How does a binder grip a surface where greasy side chains sit among acids and bases? Covering the greasy ones is favorable, but covering a charge without giving it a partner is costly. That is the problem posed by a largely helical patch on this target, a DUF2267 domain-containing protein from Pseudomonadota. The structures and binding effects described here all come from computation, and none was measured.

The target sequence: MSLTGLEVFDETLHKTNTWLKEIGEMLGSDRREAYQALRAVLHCLRDRLTIDEAAHLGEQLPMLIRGIYYEAWRPAGKPEKIRSREEFLALIDTRLPNTALVNREDAVRAVFQTLENHVSAGEIGHVVQSLPKEIRALWPVTWASSGPAAK

The starting binder, a nanobody: EVQLVESGGGLVQPGGSLRLSCAASGFTVSKFLVAWFRQAPGKEREGVSGIKESEGSIYYADSVKGRFTISSDNAKNTVYLQMNSLRPEDTAVYYCARWFPNDFEPLDPRGYVYWGKGTLVTVSS

In silico complex, binder last:
């Protein structure tokens, strides 16, 4: 039985499952919770970027993940004026279910690490540099200090 | 929120023993690498011991092997460091920390993103 019958659909499902597996392993959570984290963090990151920045990042996402990323996007009024770590994490809380077992800061760190694993270093650099310092600190150590000690 | 609360520090004579406790909340200790670090006055923070029970991984710094034992109690979500045969050079503030996946070595403090406030251990006559 063909899964979808179209290679591009099979590929995006495979890539999405790969991302969810990576996130779930970092969080110690199941795939459902990994999906919740992915969606919440991508939306909050998207809304903190300018339209051009969000579009450039979107170009490097797998097709299904890009659909998740663009869902319910309202570009007018972006980037949102969020400067502190606490404000950003509060937005993450509003996007997670009340019963979520996933820690909000872990969710951000896991999704940011997964983005670094799959998105070009050049694009990650642009995204990180567009963020306030306190939000940059949630990215992998290699980007938080603008100069990784380990490679 | 991830929180790590150390306890069990104090004053002890050389050759004595102490057991440190790291009570964790906001995550399940057995699923993550949790480690003890220490920092003596004027010195850099150094790794002491770490455990990731889900993988059966246990790490010790050479300076404490045979004297210190790390363990965890999943029911209490707590990591313990049993310190025996204590020496004056073990005097330090001991910190509990939790790993977040990266390429650093298991006892490298740069790989840890959540830290407790520390508990003081003084070994002196």
């Amino acid at each position: 039985m063909s899964l979808t019958g179209l290679e591009v659909f099979d590929e995006t499902l495979h890539k999405t499952n790969t991302w969810l597996k990576e996130i779930g392993e970092m969080l110690g959570s199941d795939r459902r919770e990994a999906y919740q984290a992915l969606r919440a963090v991508l939306h909050c990151l998207r809304d903190r970027l300018t339209i051009d920045e969000a579009a450039h990042l979107g170009e490097q996402l797998p097709m299904l993940i890009r659909g998740i990323y663009y869902e319910a996007w309202r570009p007018a009024g972006k980037p949102e004026k969020i400067r502190s770590r606490e404000e950003f994490l509060a937005l993450i809380d509003t996007r997670l279910p009340n019963t979520a077992l996933v820690n909000r800061e872990d969710a951000v760190r896991a999704v940011f690490q997964t983005l670094e694993n799959h998105v070009s270093a050049g694009e990650i650099g642009h995204v990180v540099q567009s963020l306030p310092k306190e939000i940059r600190a949630l990215w992998p150590v290699t980007w938080a200090s603008s100069g990784p000690a380990a490679k | 929120e991830v929180q790590l609360v150390e306890s069990g520090g104090g004053l002890v004579q050389p050759g004595g023993s102490l057991r440190l406790s790291c009570a964790a909340s906001g995550f399940t200790v057995s699923k993550f690498l949790v480690a003890w670090f220490r920092q003596a006055p004027g010195k850099e923070r150094e790794g002491v011991s770490g455990i990731k029970e889900s993988e059966g991984s246990i790490y010790y710094a050479d300076s404490v092997k045979g004297r210190f034992t790390i363990s965890s109690d999943n029911a209490k979500n707590t990591v313990y460091l049993q310190m025996n045969s204590l020496r004056p050079e073990d005097t330090a503030v001991y910190y509990c920390a939790r790993w977040f996946p990266n390429d650093f070595e298991p006892l490298d403090p740069r790989g840890y993103v959540y830290w407790g406030k520390g508990t003081l251990v003084t070994v002196s006559s």

Numbering runs sequentially along each chain, without an antibody scheme. The starting binder works mostly through its CDR3 loop. Its R98 and Y114 converge on target D106, its F100 and P101 lie against target M26, and its V113 rests on target R109. Each variant is compared with the baseline, the best design so far.

What happens with R98K and Y114F, both in the binder's CDR3?

Prediction: The variant ranks far worse, and the model cannot place it reliably. R98 forms a salt bridge with target D106, while Y114 lies against target E105 and D106 and hydrogen-bonds to the latter's side chain and backbone. Lysine keeps the charge but lacks arginine's forked tip, and phenylalanine has no hydroxyl. Disturbing both partners of D106 is the likely problem, though their shares can't be separated.

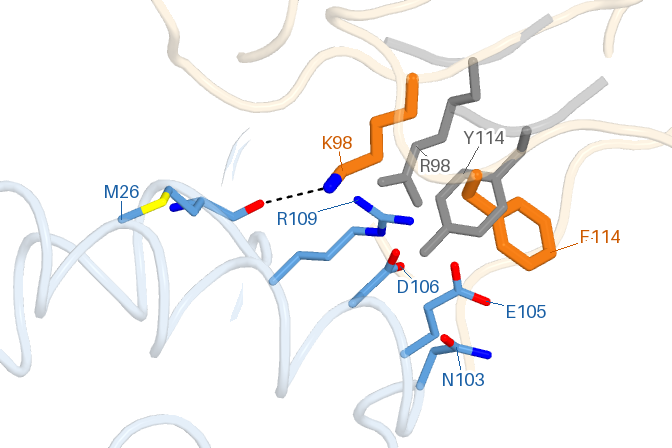
Y114F and R98K near target E105, D106 and R109, with old side chains in gray, new ones in orange and target residues in blue. Only one of the repeated predictions is pictured each time, with dashes for its possible hydrogen bonds; the text follows the consensus of the predictions, so the two can differ.

What about F100L on its own?

Prediction: Binding is predicted to be far weaker. The binder's F100 ring spans target M26, D106, R109 and A110, and with leucine no dependable pose emerges. In this version of the loop, the smaller side chain may leave too much of that surface uncovered.

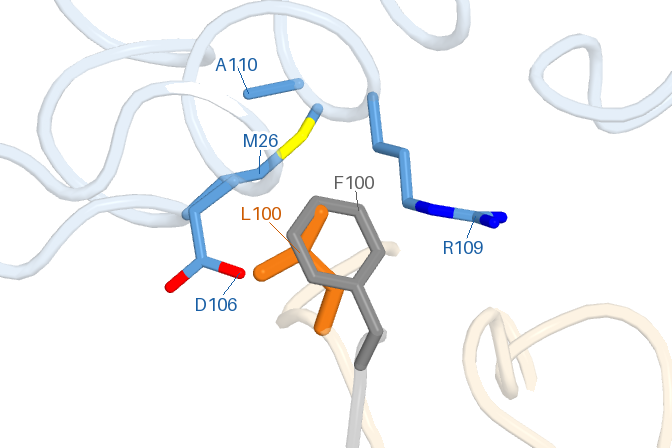
F100L beside target M26, D106, R109 and A110.

How does the binder take K31A in CDR1 with V113M in CDR3?

Prediction: This is a much poorer predicted binder, with an uncertain position on the target. Its original K31 only grazes target G28, whereas V113 presses against target R109. A long methionine could crowd that spot, but neither mutation is tested alone.

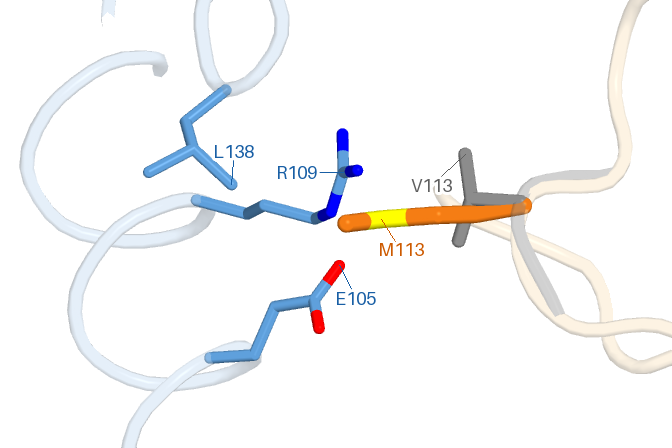
V113M laid onto the baseline pose, near target E105, R109 and L138.

Suppose the binder gets F100I and Y114V?

Prediction: It ranks far worse and finds no convincing fit. Two aromatic rings, one on target M26 and R109 and the other on target E105 and D106, give way to smaller, branched side chains. That probably costs packing, and valine has no hydroxyl to offer D106.

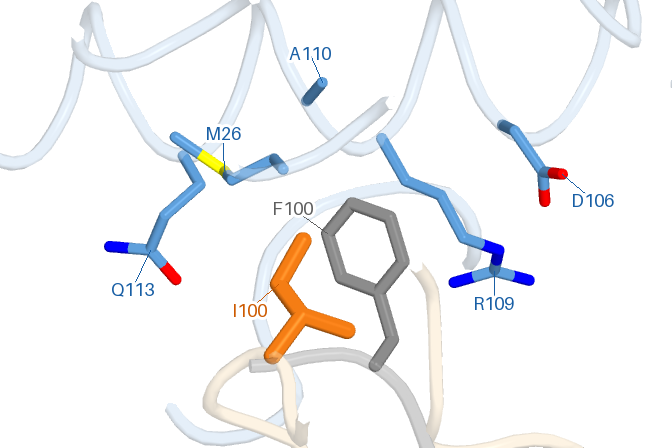
F100I among target M26, D106, R109, A110 and Q113.

What comes of V34I in CDR1 with E105D and R110L in CDR3?

Prediction: Predicted binding is weaker, and the pose becomes unreliable. The binder's V34 and E105 have no lasting contact with the target, and its R110 just brushes target V141, so the contacts don't explain the drop.

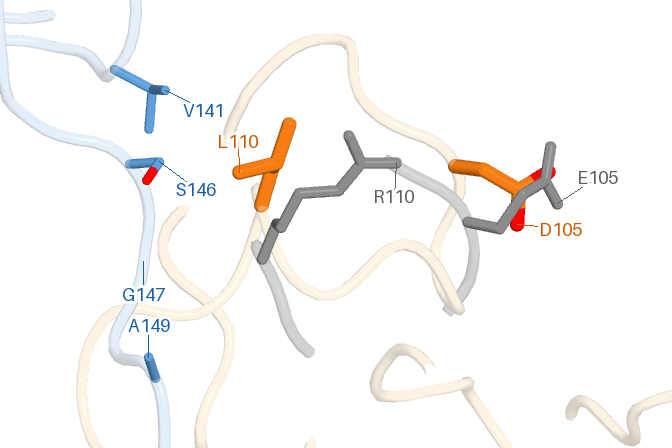
R110L and E105D, with target V141, S146, G147 and A149.

And R110L by itself?

Prediction: The ranking is essentially unchanged, and the baseline stays. Leucine brushes target V141 as arginine does, so this pose seems not to need the charge. That points to V34I, E105D or the combination as the trouble in the previous variant.

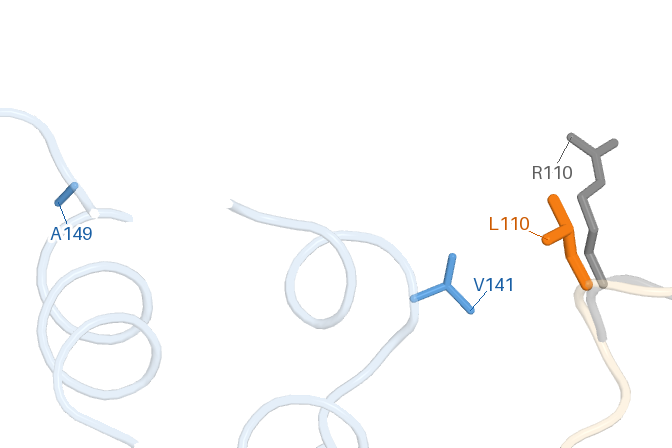
R110L near target V141 and A149.

What does P101L do in CDR3?

Prediction: It makes a far poorer predicted binder, which the model can't dock with confidence. The binder's P101 rests on target M26 and restricts the loop's backbone. Leucine may give up that restraint without adding enough contact in return.

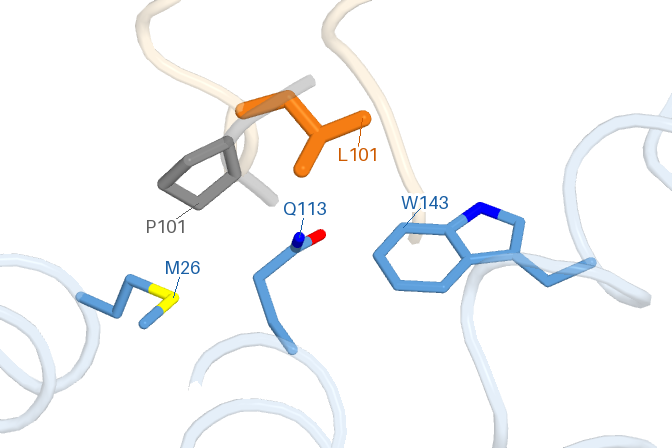
P101L near target M26, Q113 and W143.

How about F32I in CDR1 with F100E and F104L in CDR3?

Prediction: The variant ranks far worse, with no trustworthy pose. It removes three binder rings: F32, which skims target M26 and L27; F104, which lies on target V141; and the central F100. Glutamate at 100 would put a negative charge beside greasy target M26 and acidic D106, a plausible cause, though not an isolated one.

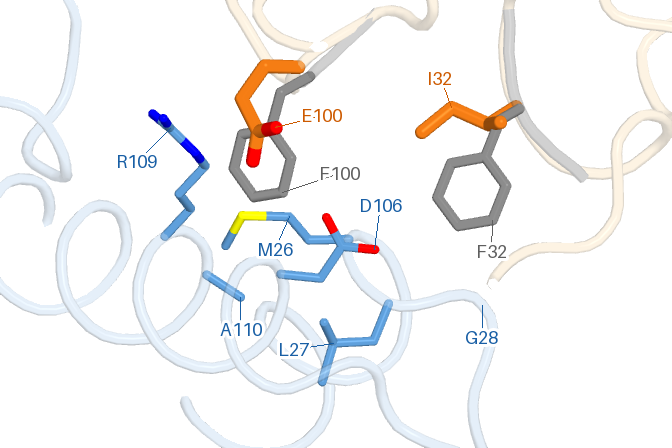
F100E and F32I laid onto the baseline pose, near target M26, L27, D106 and R109.

What if CDR3 takes F100L, P101I and F104M?

Prediction: Predicted binding is much weaker, and the complex is again poorly defined. The original residues cover target M26, R109 and V141, among others. All three replacements are hydrophobic, so greasiness alone doesn't seem to be enough.

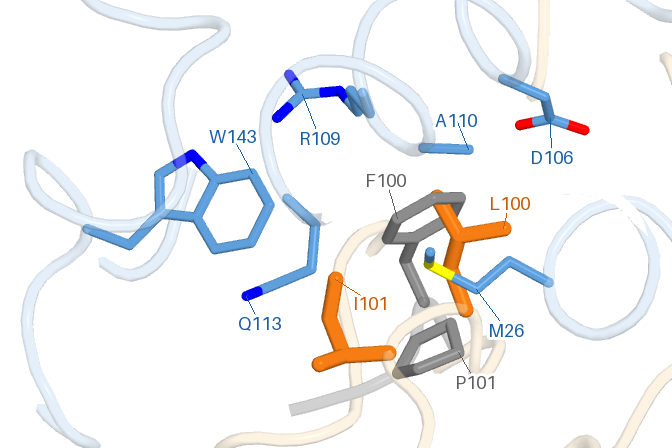
F100L and P101I near target M26, R109, Q113 and W143.

What if it takes F100L, P101Y and D103N?

Prediction: This variant ranks better and becomes the baseline. The pose shifts. Binder L100 keeps target M26 and R109, while Y101 leaves M26 and spreads across target R109, Q113, P140 and W143. A flat ring suits the faces of arginine, proline and tryptophan. Binder N103 lightly touches target Q113, where aspartate had no stable contact.

Elsewhere, binder N102 gains a hydrogen bond to target E25, and framework W115 meets target P148. Binder F104 leaves target V141, and binder E1 loses both a salt bridge to target R104 and an unfavorable approach to target E86. F100L ranks far worse alone, so its effect depends on its neighbors. The tyrosine may compensate, but the credit belongs to the trio.

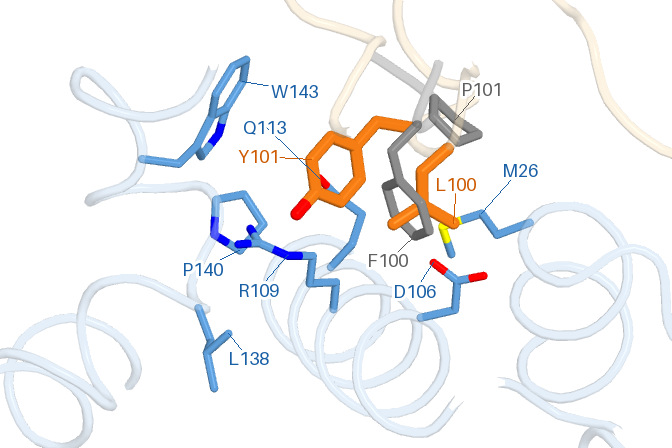
F100L and P101Y with target M26, R109, Q113, P140 and W143.

From this baseline, what do Y101S and R110K bring?

Prediction: Far weaker predicted binding, and no settled pose. Serine keeps a hydroxyl but drops the ring that covers target R109, Q113, P140 and W143, which is the likelier cause. Binder R110 now leans on target W143 as well, so lysine may contribute.

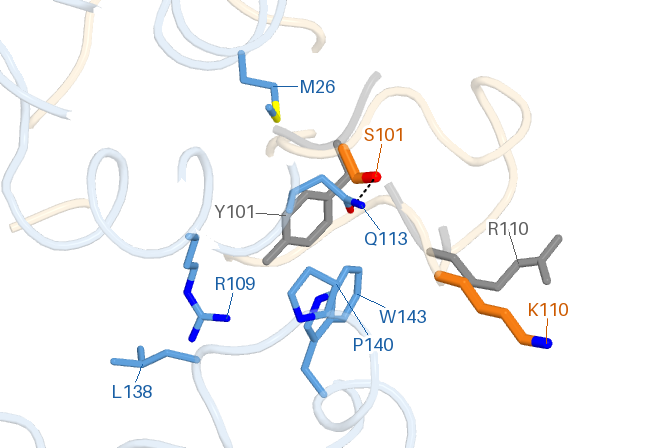
Y101S and R110K near target R109, Q113, P140 and W143.

What about E55D in CDR2 with Y112F in CDR3?

Prediction: The pair makes a better predicted binder and is carried forward. One mutation shortens an acid and the other removes a hydroxyl. Neither position holds a contact with the target before or after, so the interface offers no explanation.

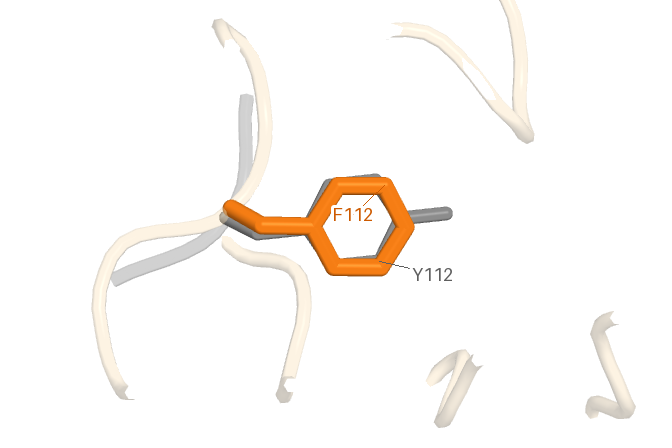
Y112F, with no target residue close enough to be drawn.

How does Y101F compare?

Prediction: It ranks worse. Phenylalanine lies on target R109, Q113 and P140 just as tyrosine does in this baseline, and binder L100 even adds contact with target D106. The hydroxyl may suit these partly polar surroundings, although no specific hydrogen bond accounts for the difference.

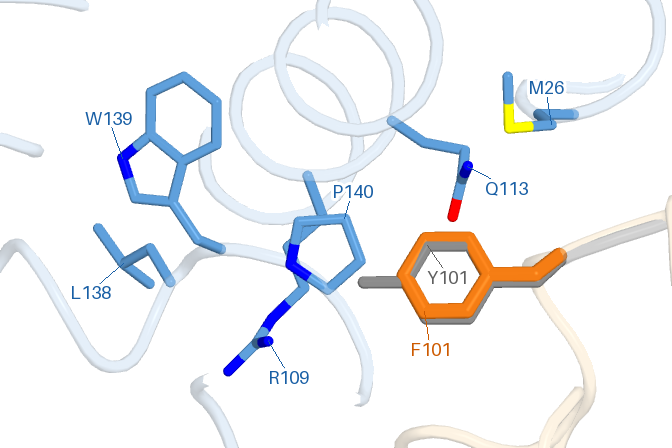
Y101F beside target R109, Q113 and P140.

What follows from Y101P together with E105D?

Prediction: Predicted binding is far weaker, and the binder's placement is unclear. Restoring proline removes the ring from target R109, Q113 and P140, while binder E105 has no regular contact to lose.

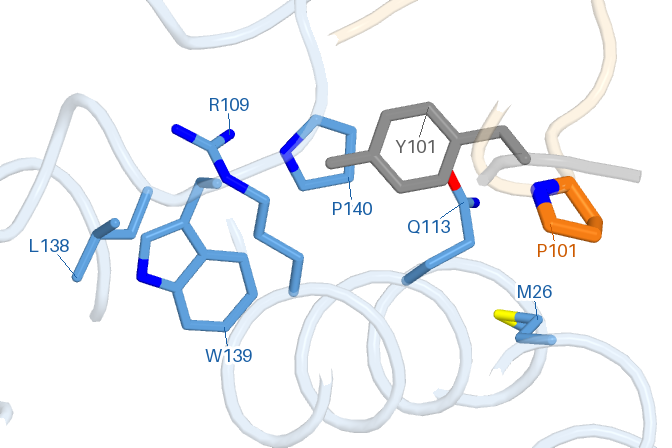
Y101P near target M26, R109, Q113 and P140.

And Y101P alone?

Prediction: This also ranks far worse, without a reliable pose, so the drop doesn't require E105D. Proline serves beside F100 in the starting binder, but beside L100 it seems too small to replace tyrosine's packing on target R109, Q113 and P140.

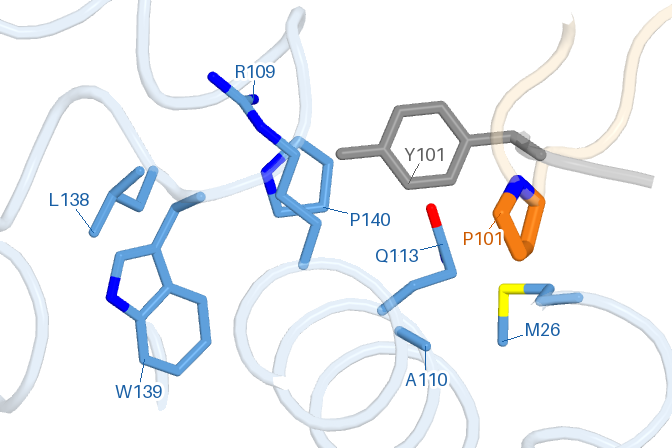
Y101P laid onto the baseline pose, near target R109, Q113 and P140.

What does W99F do in CDR3?

Prediction: Predicted binding is stronger, and the mutation is kept. The binder's tryptophan only grazes target E25, and phenylalanine makes no persistent contact. The smaller ring might let the loop settle more easily, but the contacts don't show why it helps.

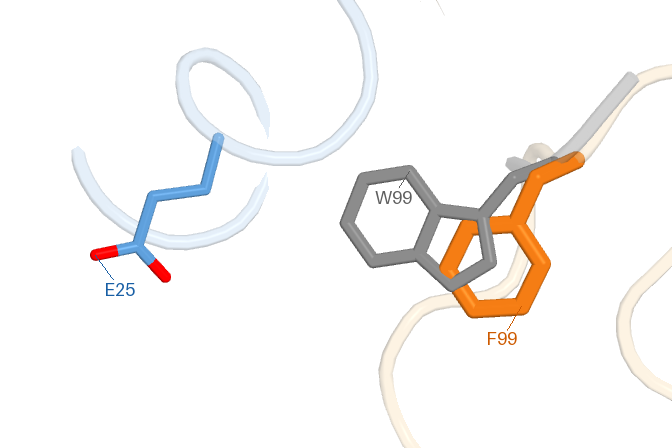
W99F near target E25.

That variant is the best overall. It carries E55D, W99F, F100L, P101Y, D103N and Y112F, has a confidently modelled interface, and ranks far better than the start.

The final sequence: EVQLVESGGGLVQPGGSLRLSCAASGFTVSKFLVAWFRQAPGKEREGVSGIKESDGSIYYADSVKGRFTISSDNAKNTVYLQMNSLRPEDTAVYYCARFLYNNFEPLDPRGFVYWGKGTLVTVSS

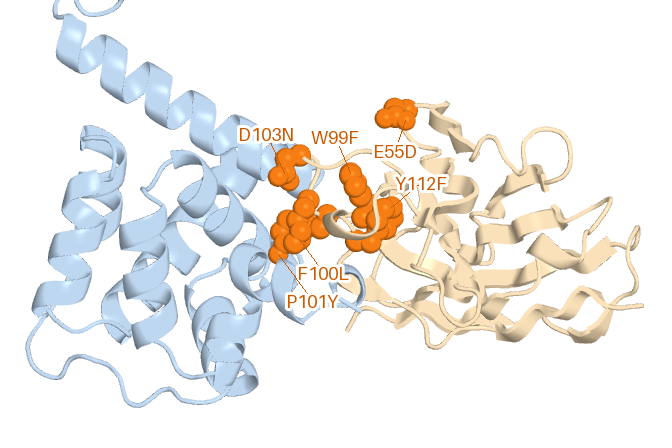
The final complex, with the target in pale blue, the binder in pale orange and the mutated side chains as orange spheres.

So what does this target want? The predictions favor polar partners for target D106: a salt bridge from binder R98 and a hydrogen bond from Y114. They favor hydrophobic cover for target M26 and R109, supplied by binder L100 with V113 also on R109. Alongside that leucine they favor tyrosine at 101, lying across target R109, Q113, P140 and W143. Around the edges, binder F32 meets target L27, W115 meets target P148, and P109 and R110 meet target A149, though these final contacts aren't tested individually.

The predictions argue against removing the ring or hydroxyl from Y101, and against shrinking F100 while proline remains next door. Variants that disturb both partners of D106, put an acid at 100 or lengthen V113 also rank far worse, though each carries more than one mutation. Above all, the predictions favor choosing binder positions 100 and 101 together.